The target is the gamma subunit of a bacterial 2-oxoglutarate:ferredoxin oxidoreductase.

Target sequence: MAKRFNIRMAGVGGQGVVTGSHILSTAVINAGGESTIVPFYGSEKRMAPVESYVRVSDEAIYEIGEITFPHIIIIFHPQVITHGKSYTMPFYFGLKEDGIALINNDGPMKLHKDQARELEERRAKLYYIPATKISLDVSGMDLATNMALMGAIGAITGLTNMAALEQAVKDRFLGKGFVVSGGTAALDSVVERKFKKKQELIEKNVAVMRAAWNYAVDKGWASKDVKRVDEPVAAAATA

Starting minibinder sequence: MTLAERIAMYERQGDELLAEIDRQMDEHSGAPPDAPEEEKDARVLFGNDNEAEVQALEATIDRLHDVLMAYREARRQQ

All structures and outcomes here are computed predictions, plausible but unconfirmed by experiment.

Round 1. The starting design is the first template, meaning the best design so far. What does L18Y+G47N, in its first helix and the loop after its second, do to it?

Result: Predicted affinity is far lower. In the template, binder L18 rests against target V190, V191 and K194, and binder G47 shares a backbone hydrogen bond with target G16. The variant cannot be placed reliably on the target, so contacts offer no explanation, and neither mutation can be blamed alone.

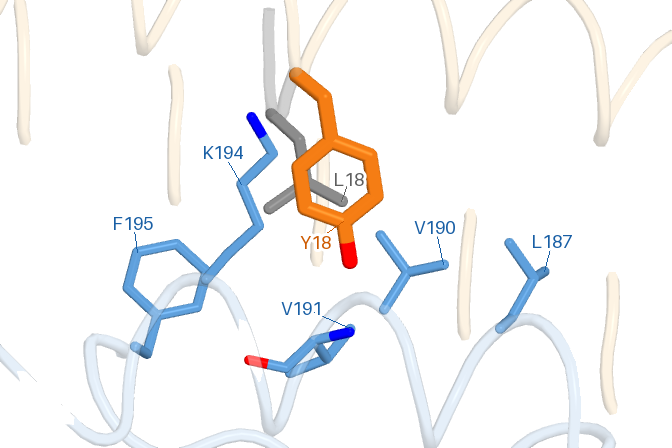
L18Y is shown with the old side chain in gray, the new one in orange and target residues, including V190, V191 and K194, in blue. Throughout, dashed lines are the polar contacts of just the one model drawn; the discussion ignores those that don't recur across predictions.

Round 2. How does F46M, at the end of the binder's second helix, compare?

Result: It lowers predicted affinity. Methionine keeps the backbone hydrogen bond to target N146 and still meets F173, I202 and N205, but loses L201. The broad aromatic ring probably fills this largely hydrophobic pocket better than a flexible chain.

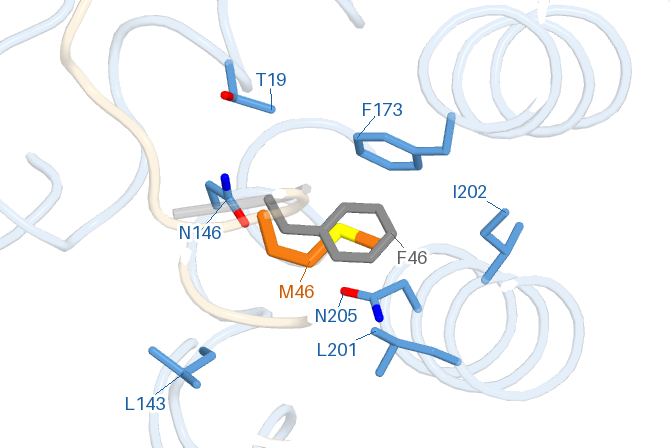
F46M appears among target N146, F173, L201, I202 and N205.

Round 3. What happens with G47N+L68Y, in the loop and third helix?

Result: Predicted affinity is higher, and this becomes the template. Binder N47 lies against target Q15 and L143 and hydrogen-bonds to the L143 backbone. Binder Y68 keeps leucine's contacts with target L187 and V191, gives up F178 and adds a hydrogen bond to D188. Either new polar contact may outweigh some packing lost elsewhere. Since N47 is tolerated here, L18Y is the likelier problem in round 1.

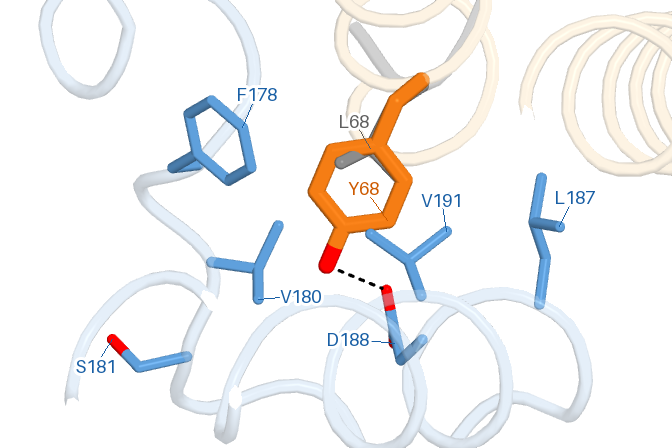
L68Y is drawn with target F178, L187, D188 and V191.

Round 4. Does D49E+H65Y, also in the loop and third helix, make a difference?

Result: Predicted affinity is about the same, so the template stays. Either acid at binder position 49 hydrogen-bonds to the target backbone from G16 to V18, with glutamate trading G14 for Q15. Binder Y65 gains packing with target F178 but loses histidine's hydrogen bond to the K176 backbone. The effects could both be small, or they could cancel.

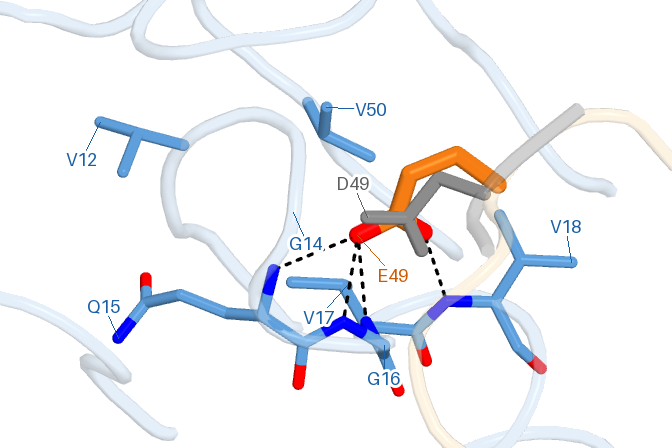
D49E sits beside the target stretch from G14 to V18.

Round 5. What follows from N50W in the binder's loop?

Result: Much lower affinity is predicted. Binder N50 only grazes target Y41, and the variant has no dependable bound arrangement. Tryptophan may be too bulky here or may distort the loop, but the contacts do not settle the cause.

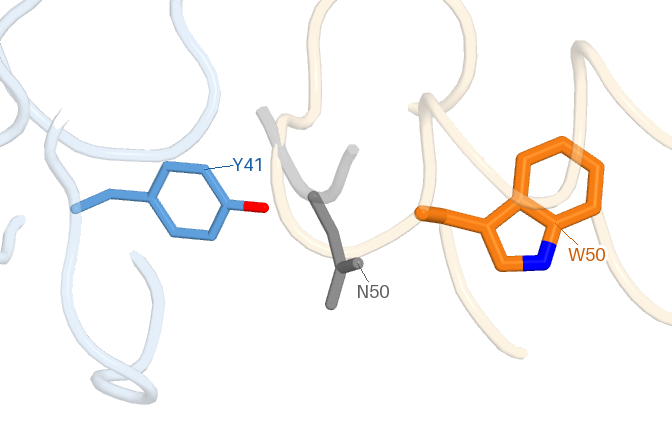
N50W, laid onto the earlier design's pose, is shown near target Y41.

Round 6. How does the first helix respond to L18M?

Result: The variant has lower predicted affinity. In this template, binder L18 touches target V190, K194 and F195, whereas methionine touches V191 and K194. Together with round 1, this suggests that compact, branched leucine fits this target helix better than a longer or larger side chain.

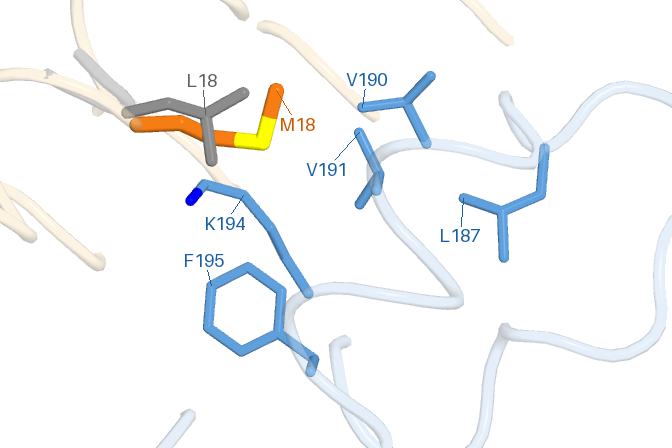
L18M faces target V190, V191, K194 and F195.

Round 7. What is the effect of R72A in the third helix?

Result: Predicted affinity ends up lower. Binder R72 only brushes target S181 and D188, and alanine makes no lasting contact. Such light contact explains little, although the loss of longer-range attraction to acidic D188 could contribute.

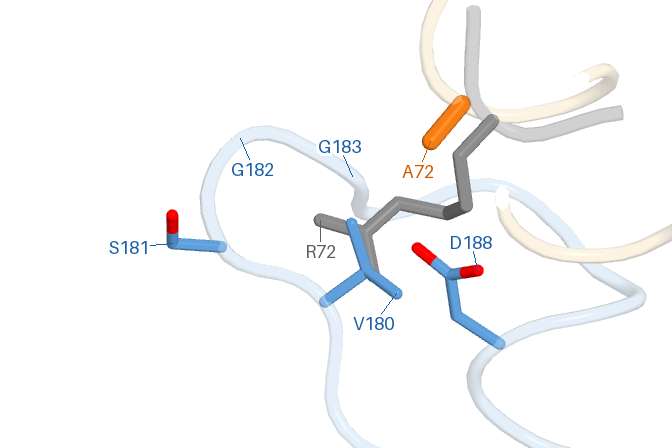
R72A is pictured with target V180, S181 and D188.

Round 8. Where does D41L, in the second helix, leave the design?

Result: It gives higher predicted affinity and joins the template. Binder D41 forms a salt bridge with target K198, while leucine nestles against both K198 and L201. Lysine has a long hydrocarbon stem, and covering it along with a neighboring leucine may be worth more than the charge pair. Binder I61 also gains contact with target F195 and K198, although binder D49 loses its hydrogen bonds to target G14 and G16.

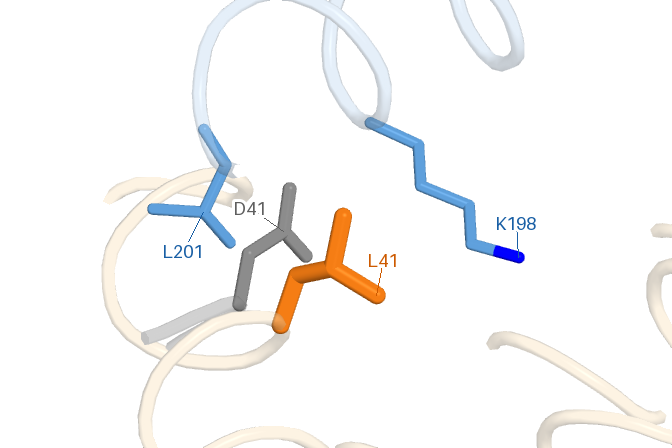
D41L lies next to target K198 and L201.

Round 9. What about the same kind of exchange in the third helix, E53L?

Result: This time predicted affinity is lower. Binder E53 pairs with the charge of target K45, but leucine finds no steady partner. Unlike in round 8, the salt bridge seems to be surrendered with no packing in return.

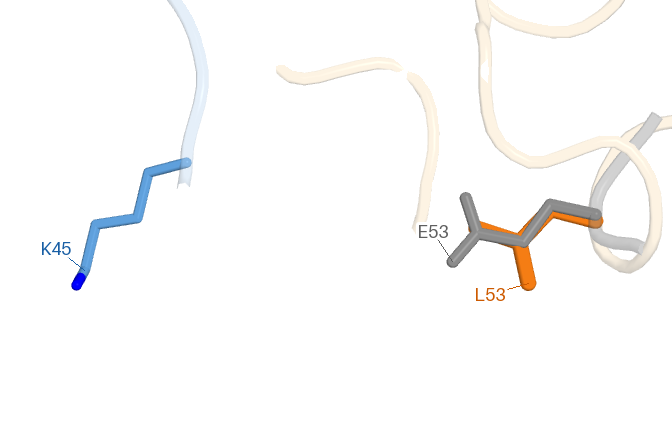
E53L is shown with target K45.

Round 10. How does the loop mutation D49E fare alone in the current template?

Result: Predicted affinity is higher, and E49 is carried forward. Aspartate here hydrogen-bonds to the backbone of target V17 and V18. Glutamate extends this to Q15 and G16 and adds packing with target V17 and Y41. Its extra length probably seats the carboxylate better at the start of a target helix, where free backbone NH groups welcome negative charge. The neutral outcome of round 4 may reflect either H65Y or the earlier template.

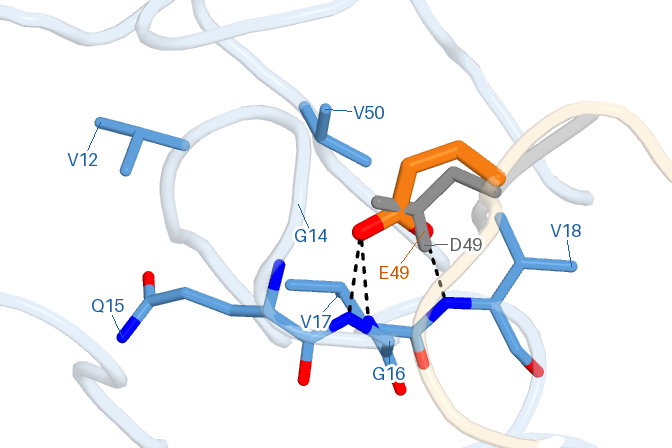
D49E is seen against target Q15, G16, V17, V18 and V50.

Round 11. What does L45F do in the second helix?

Result: Modelled affinity comes out lower. Leucine and phenylalanine both contact target F173 and K198, so the contacts do not explain the drop. The rigid ring may simply fit the space less well.

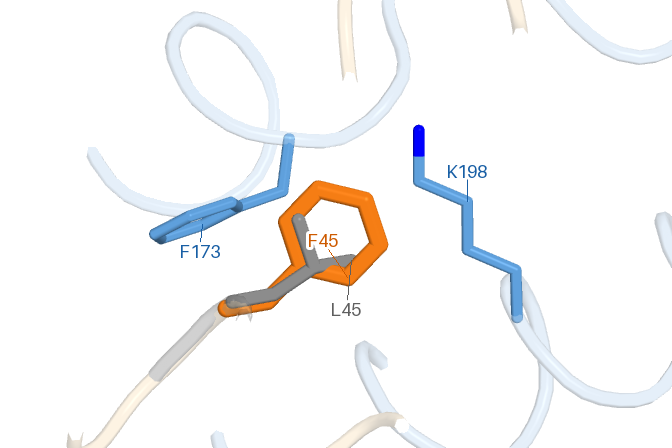
L45F appears alongside target F173 and K198.

Round 12. How does V54D, in the third helix, affect the design?

Result: The prediction is for lower affinity. Binder V54 hardly reaches target R172, and aspartate forms a salt bridge with it. However, binder A42 loses contact with target L143, and binder E58 loses its salt bridge to target K198. The new charge pair apparently fails to repay these losses.

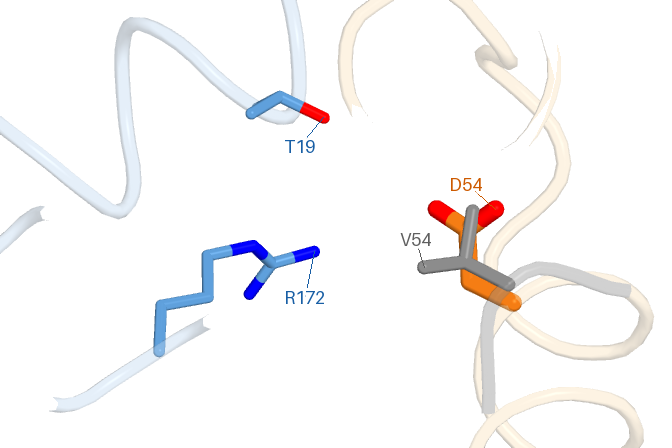
V54D is drawn near target T19 and R172.

Round 13. What happens when the loop takes E49F?

Result: Predicted affinity is lower than the template's. Phenylalanine leans on target V18 and Y41, and its backbone hydrogen-bonds to Y41, but glutamate's bonds to the target backbone from Q15 to V18 vanish. Nearby binder N47 and E51 lose hydrogen bonds too. This supports the idea that the site needs an acceptor more than hydrophobic bulk.

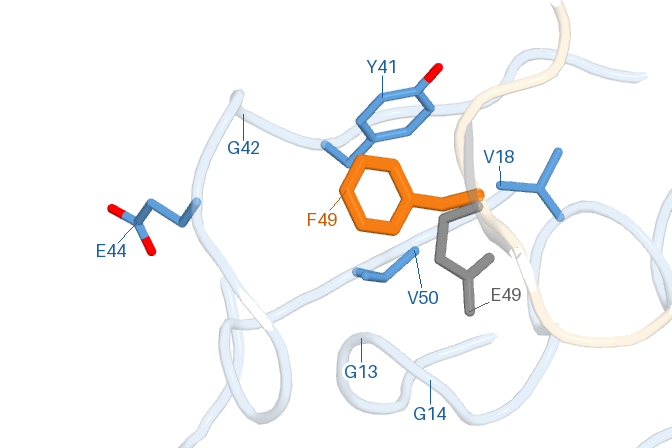
E49F is shown among target G14, V18, Y41 and V50.

Round 14. What comes of I61F in the third helix?

Result: Higher predicted affinity makes this the new template. Phenylalanine retains isoleucine's contacts with target F195 and K198 and also reaches K194, plausibly covering more of a patch made of an aromatic ring and lysine stems. Elsewhere, binder I21 meets target K194, and binder E37 and R75 gain salt bridges to target R193 and D188, respectively.

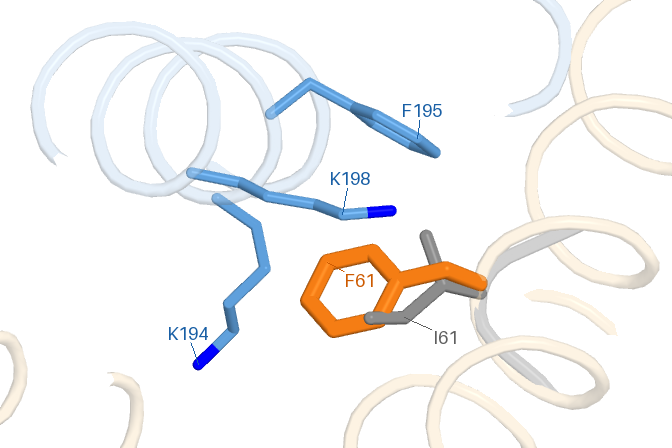
I61F sits by target K194, F195 and K198.

Round 15. How does the charge reversal E38R, in the second helix, turn out?

Result: Predicted affinity is essentially unchanged, and the template keeps E38. Arginine still touches target M141 but loses glutamate's packing and salt bridge with K204, suggesting that this pair contributes little overall.

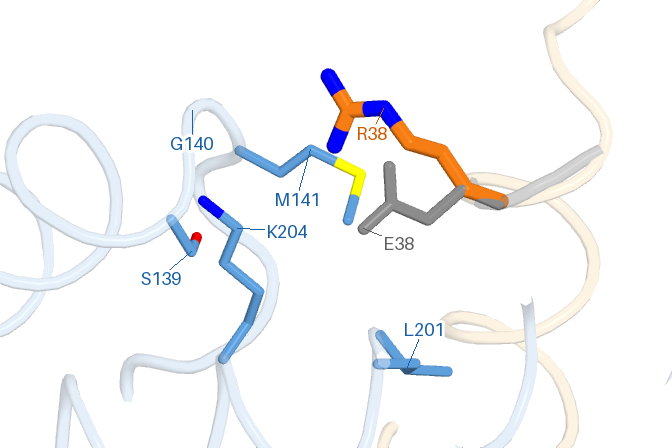
E38R is pictured with target M141, L201 and K204.

The best design overall is the template from round 14. It carries D41L+G47N+D49E+I61F+L68Y, has a confidently modelled interface and is far higher in predicted affinity than the start.

Final sequence: MTLAERIAMYERQGDELLAEIDRQMDEHSGAPPDAPEEEKLARVLFNNENEAEVQALEATFDRLHDVYMAYREARRQQ

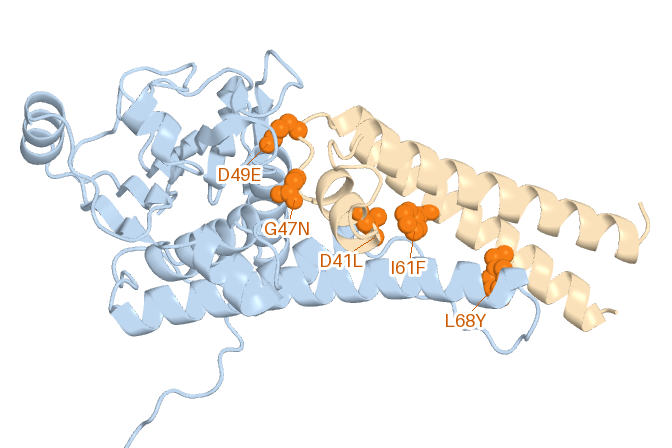
The whole final complex is shown with the target in pale blue, the binder in pale orange and the side chains that differ from the start as orange spheres.

The predictions favor a binder whose loop hydrogen-bonds to the target backbone from Q15 to V18. Glutamate suits binder position 49, with asparagine at 47 also reaching target L143. Tyrosine at binder position 68 combines hydrophobic packing with a hydrogen bond to target D188, although its benefit is seen only together with N47.

Along the target surface formed by F173 and the helix from V190 to N205, the predictions favor hydrophobic side chains matched to each site: leucine at binder positions 18, 41 and 45, and phenylalanine at 46 and 61. Charges matter unevenly. Binder E53 and R72 are preferred over the nonpolar replacements tried, while position 38 accepts either charge.

The changes to avoid, by these predictions, are aromatic bulk at binder positions 45, 49 and 50 and probably 18, methionine at 18 or 46, and aspartate at 54.